# Shaping a nanobody against a Pcc1-like KEOPS subunit

The target is a Pcc1-like subunit from Thermoprotei, part of the tRNA-modifying KEOPS complex.

Target sequence, possibly a single domain: MYETKIIVKEIDERLIDTLYRSLLPEIMNPPNTKRSIAEIYRESDDITIIIRSKDLSSHRAALNTYLYLLNAVLSSINFLKSFHIDLDK

Starting nanobody: QVQLQESGGGLVMTGGSLRLSCAVSGRTFDVGFMAWFRQAPGKEREFVSGMLVSSGAAYSADSVKDRFTISRDKTKNTVYLQMNSLKPEDTAVYYCAATPKKGYRISPLSSRYYYWGQGTQVTVSS

The site spans a helical stretch of the target (D17 to M28), a loop (N29, P30, T33) and strands carrying I37, E39 to R42, I50 and R52. Numbering is sequential along each chain and follows no antibody scheme.

All structures and binding effects here are computed, not measured in a laboratory. Each design mutates the baseline, the best nanobody so far, and is compared with it.

## F29S/V53W

What does F29S in CDR1 do alongside V53W in CDR2? Predicted binding is essentially unchanged, so the baseline stays. Neither position touches the target consistently, before or after. The binder's F33 gains contact with target L24, to no evident benefit.

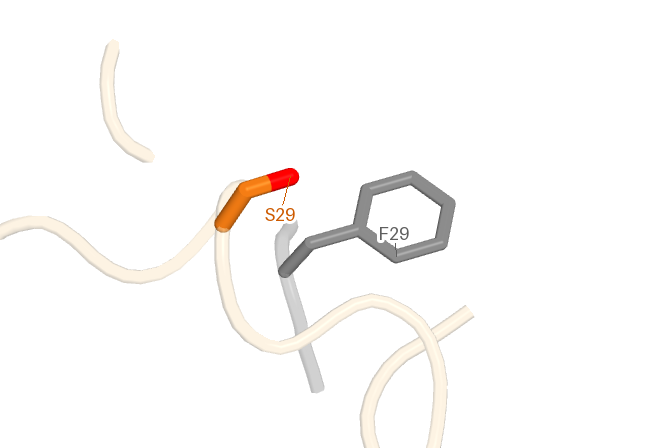
F29S, with no target residue near enough to draw; close-ups show old side chains in gray, new ones in orange and target residues in blue. Only one of the repeated predictions is pictured each time, with dashes for its possible hydrogen bonds; only those that persist from model to model count as bonds in the text.

## S55G/L109R

How does S55G in CDR2 fare with L109R in CDR3? This design is predicted to bind worse and is dropped. The hydrogen bond from S55 to target D17 gives way to backbone bonds from G55 to target R21 and A57 to D17. Binder positions 108 and 109 both lose target I37, and R109 sits near the target's positively charged R52. Repulsion is plausible, though neither mutation is isolated.

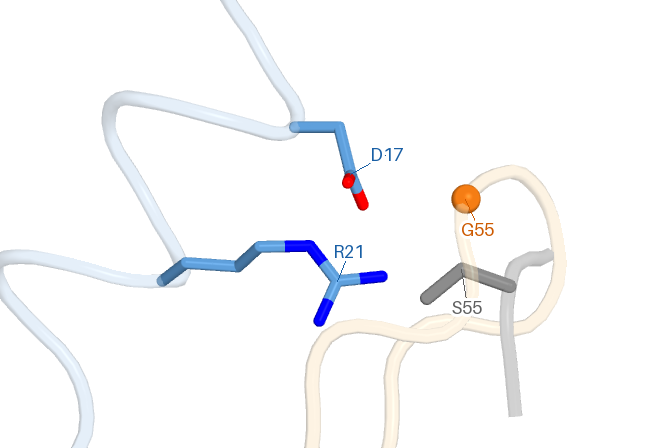
S55G beside target D17 and R21.

## A57I

What comes of enlarging a CDR2 alanine with A57I? The modelled interface improves, and this becomes the baseline. Alanine only grazes target R21, whereas isoleucine rests against both D17 and R21. Charged side chains have nonpolar stems, and covering them probably outweighs the binder's losses: F33's packing against target M28, and hydrogen bonds from S55 to D17 and D62 to N29.

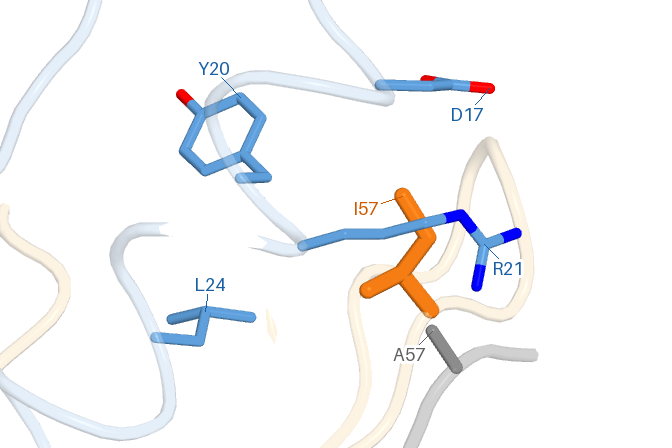
A57I among target D17, Y20, R21 and L24.

## I57S

What if the same position turns polar, with I57S? Predicted binding is reduced, so I57 stays. Serine hydrogen-bonds to target D17 but gives up isoleucine's packing against D17 and R21, while binder Y59 loses target N29. An exposed hydrogen bond competes with water, which may make it a poor trade.

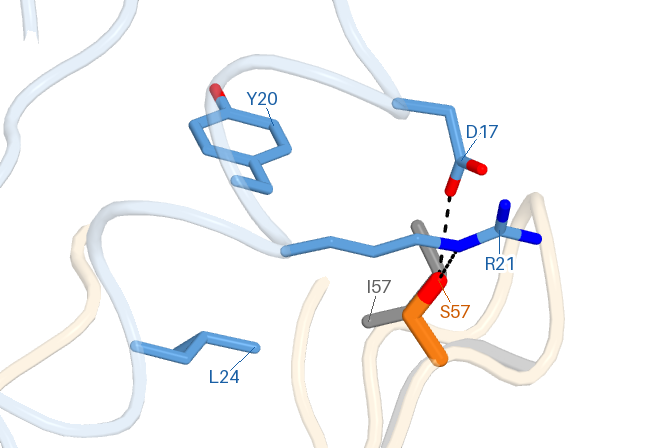
I57S with target D17, Y20, R21 and L24.

## R105Y

How does CDR3 respond to R105Y? The design is predicted to bind better and takes over as baseline. Arginine lies against target E39, Y41 and I50, forming a salt bridge with E39. Tyrosine keeps only the packing with E39 and Y41, while binder Y59 and D62 gain hydrogen bonds to target N29. An aromatic neighbor for Y41 seems worth more here than the charge pair.

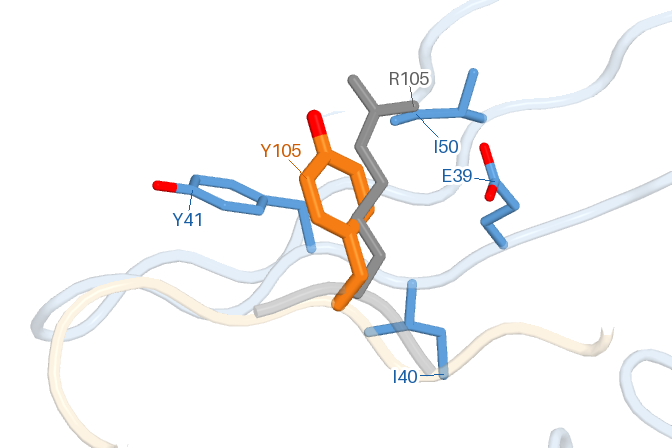
R105Y near target E39, I40, Y41 and I50.

## Y104I

What about Y104I, next door in CDR3? The modelled interface deteriorates, and the mutation is discarded. Both residues make a backbone hydrogen bond with target R42, but only tyrosine also lies against it. Binder I106 gains target L24 but loses its packing with I40, and Y105 loses E39. Isoleucine, branched close to the backbone, may lack the reach this position needs.

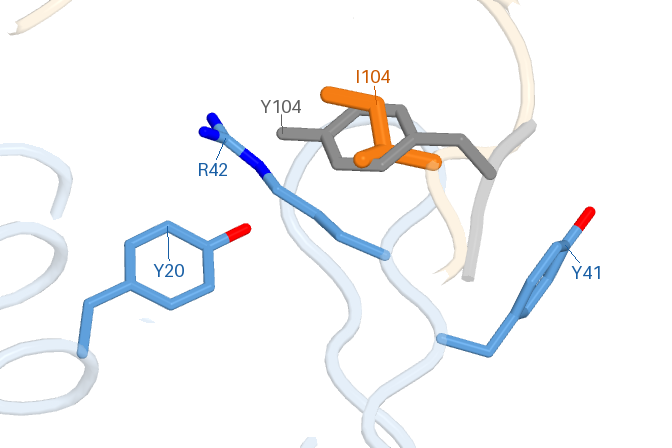
Y104I beside target Y20, Y41 and R42.

## Y104M/P108I

And the CDR3 pair Y104M/P108I? Predicted binding is improved, and both mutations enter the baseline. Long, flexible M104 preserves the backbone bond and the packing with target R42. Proline at 108 touches target M28, and isoleucine extends that nonpolar contact to P30. Binder I106 gains target L24, although Y59 loses N29 and Y105 loses E39. The added coverage may help, but the credit cannot be divided between the mutations.

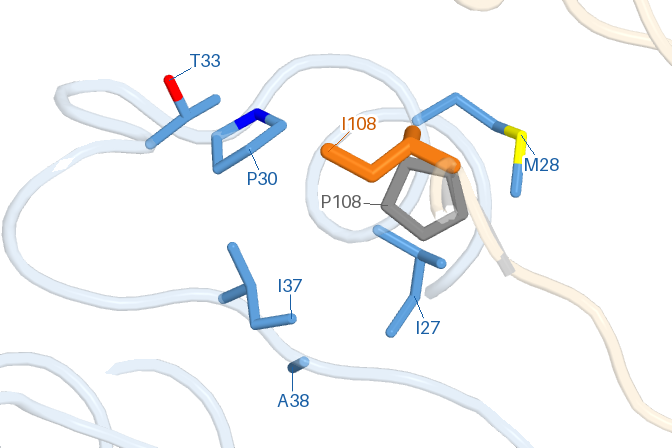
P108I among target I27, M28, P30, T33, I37 and A38.

## F33L/I106V

What follows from F33L in CDR1 with I106V in CDR3? This pair is predicted to bind worse, leaving the baseline in place. Leucine loses F33's faint contact with target M28. V106 retains target Y20 and I40, backbone bond included, but exchanges L24 for M28. Binder Y59 also loses L24, and M104 its packing with R42. Poorer coverage of the helix could explain the result, with either mutation responsible.

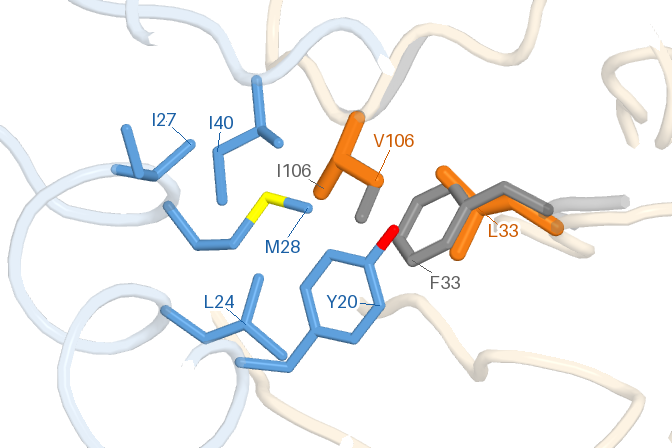
I106V and F33L with target Y20, L24, I27, M28 and I40.

## S107L

Where does S107L in CDR3 lead? Predicted binding is sharply reduced, and serine stays. S107 nestles against target E39 and hydrogen-bonds to it. The variant cannot be placed reliably on the target, so its contacts are unknown. Leucine has no hydroxyl to offer the carboxylate and may also be too bulky.

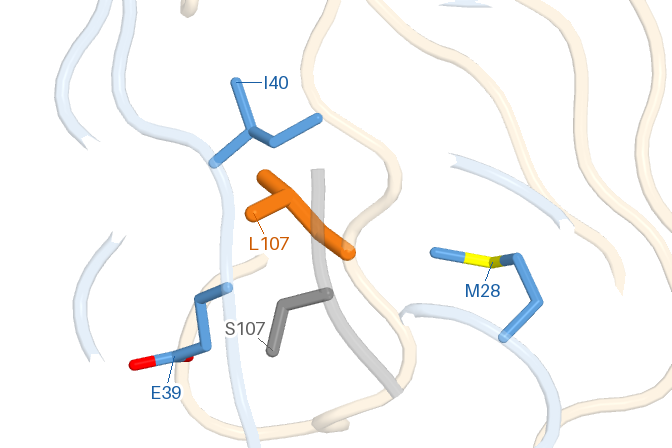
S107L laid onto the baseline's pose, near target M28, E39 and I40.

## L109M

What difference does L109M make in CDR3? Predicted binding is about the same, and the baseline is retained. Both side chains lean on target I37, as suits two nonpolar residues of similar size.

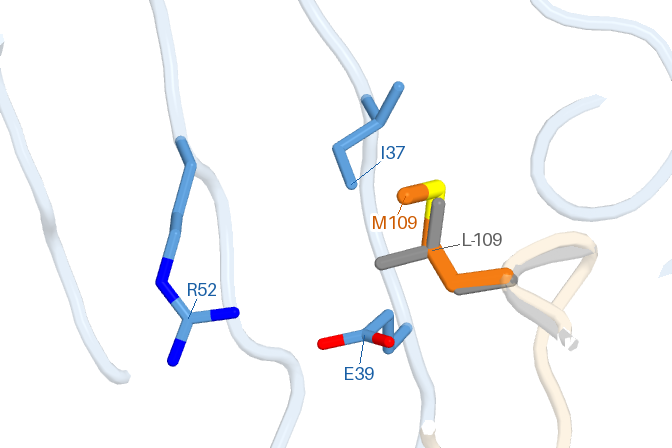
L109M beside target I37, E39 and R52.

## M104F

What happens with a ring in CDR3, through M104F? The modelled interface holds level, so M104 remains. Phenylalanine keeps both the backbone bond and the packing with target R42, and binder I106 adds target M28. Tyrosine, methionine and phenylalanine all lie against R42, suggesting that reach matters more than aromaticity.

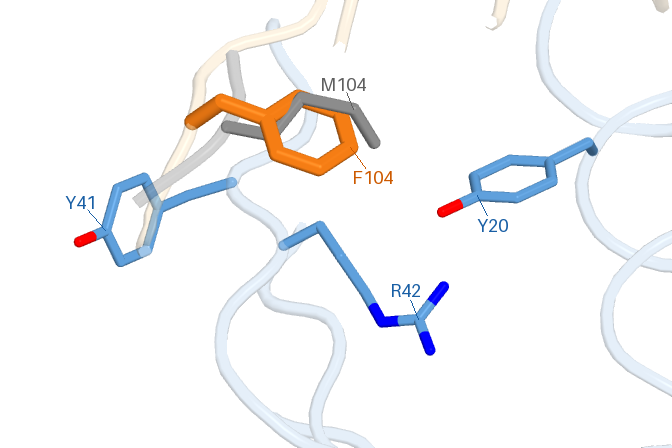
M104F with target Y20, Y41 and R42.

## L52V

How does shortening a CDR2 side chain with L52V play out? Predicted binding hardly moves, and the baseline stands. Valine meets target Y20 as leucine does, so the smaller hydrophobe appears sufficient.

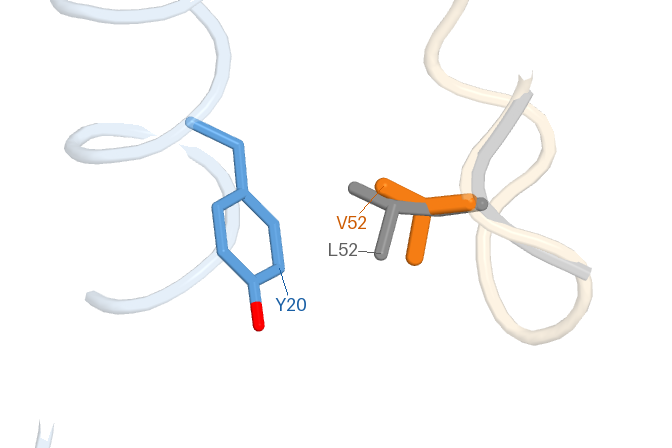
L52V next to target Y20.

## F33M/I57V

What do F33M in CDR1 and I57V in CDR2 do together? The design is predicted to bind far worse and is set aside. In the baseline, F33 brushes target M28 and I57 covers D17 and R21. No trustworthy binding arrangement emerges for the variant, so its contacts cannot show which mutation matters.

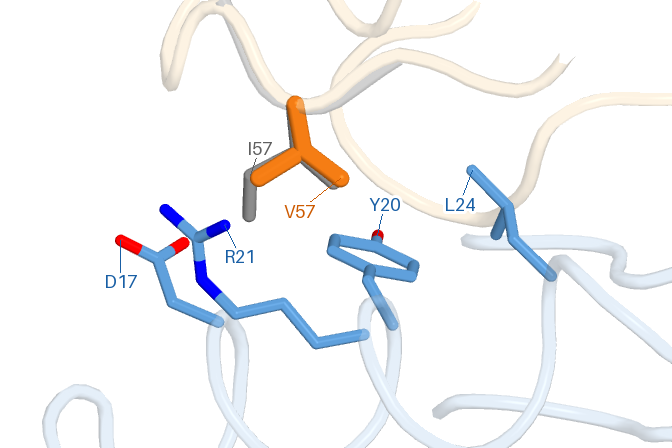
I57V laid onto the baseline's pose, among target D17, Y20, R21 and L24.

## I108L

What is the effect of swapping isomers in CDR3 with I108L? Predicted binding is effectively unchanged, and I108 is kept. Both residues cover target M28 and P30, so this nonpolar patch seems indifferent to where the side chain branches.

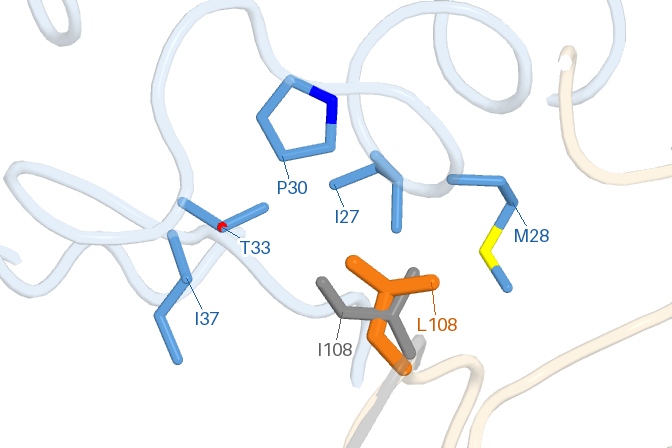
I108L near target I27, M28, P30, T33 and I37.

## R112K

How does R112K compare in CDR3? The modelled interface is no better or worse, and arginine stays. Lysine keeps the packing and salt bridge with target E39, along with the proximity to positively charged target R52. Either cation appears to serve.

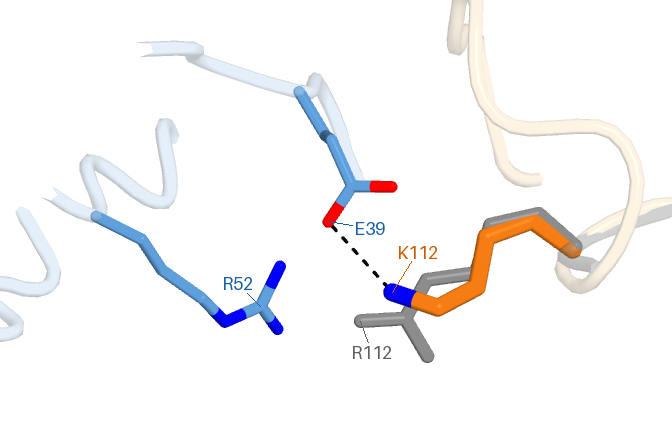
R112K with target E39 and R52.

## F33A

What does trimming a CDR1 side chain with F33A do? The modelled interface deteriorates severely, and F33 is retained. The variant has no dependable position on the target, which the loss of a glancing contact with target M28 does not explain. The ring may instead support the nanobody's binding loops. That would fit the poorer predictions for the designs containing L33 and M33, although each carries another mutation.

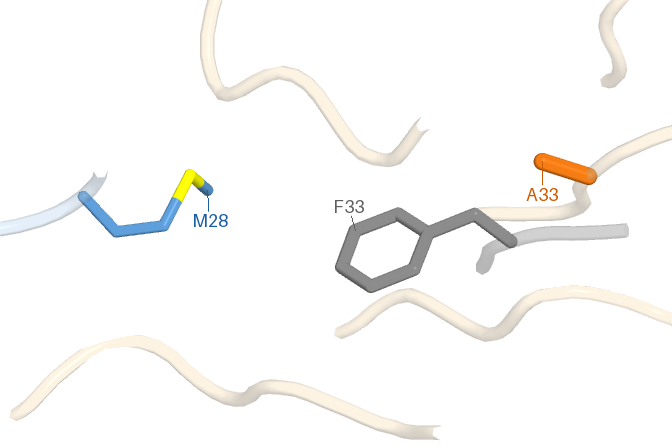
F33A beside target M28.

## What this target wants

The best design carries A57I/Y104M/R105Y/P108I. It is predicted to bind far better than the starting nanobody, with a confidently modelled interface.

Its sequence: QVQLQESGGGLVMTGGSLRLSCAVSGRTFDVGFMAWFRQAPGKEREFVSGMLVSSGIAYSADSVKDRFTISRDKTKNTVYLQMNSLKPEDTAVYYCAATPKKGMYISILSSRYYYWGQGTQVTVSS

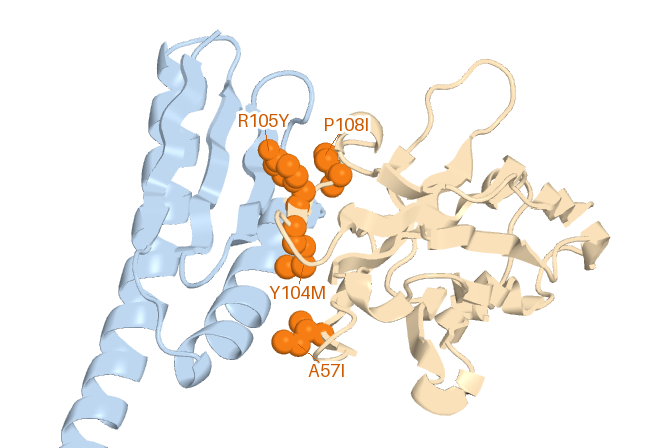
The whole final complex, with the target pale blue, the binder pale orange and side chains that differ from the start as orange spheres.

The predictions favor nonpolar coverage of the target's helix. Binder I57 covers D17 and R21, leucine or valine at 52 meets Y20, and Y59 spans L24, P25 and M28. In the framework, F47 also touches target M28, and D62 hydrogen-bonds to N29.

Along the target's strand, they favor a CDR3 anchored by backbone bonds from position 104 to R42 and from I106 to I40, with I106 also reaching Y20 and L24. Position 104 suits a far-reaching side chain such as methionine or phenylalanine, and 105 a tyrosine against target Y41. Isoleucine or leucine at 108 covers target M28 and P30, while leucine or methionine at 109 meets I37. Target E39 is partnered by small, polar S107 and by arginine or lysine at 112.

The predictions argue most strongly against leucine at binder position 107 and alanine at 33, where phenylalanine is best kept despite its slight contact. They also disfavor serine at 57, isoleucine at 104 and, less certainly, arginine at 109 near the target's R52.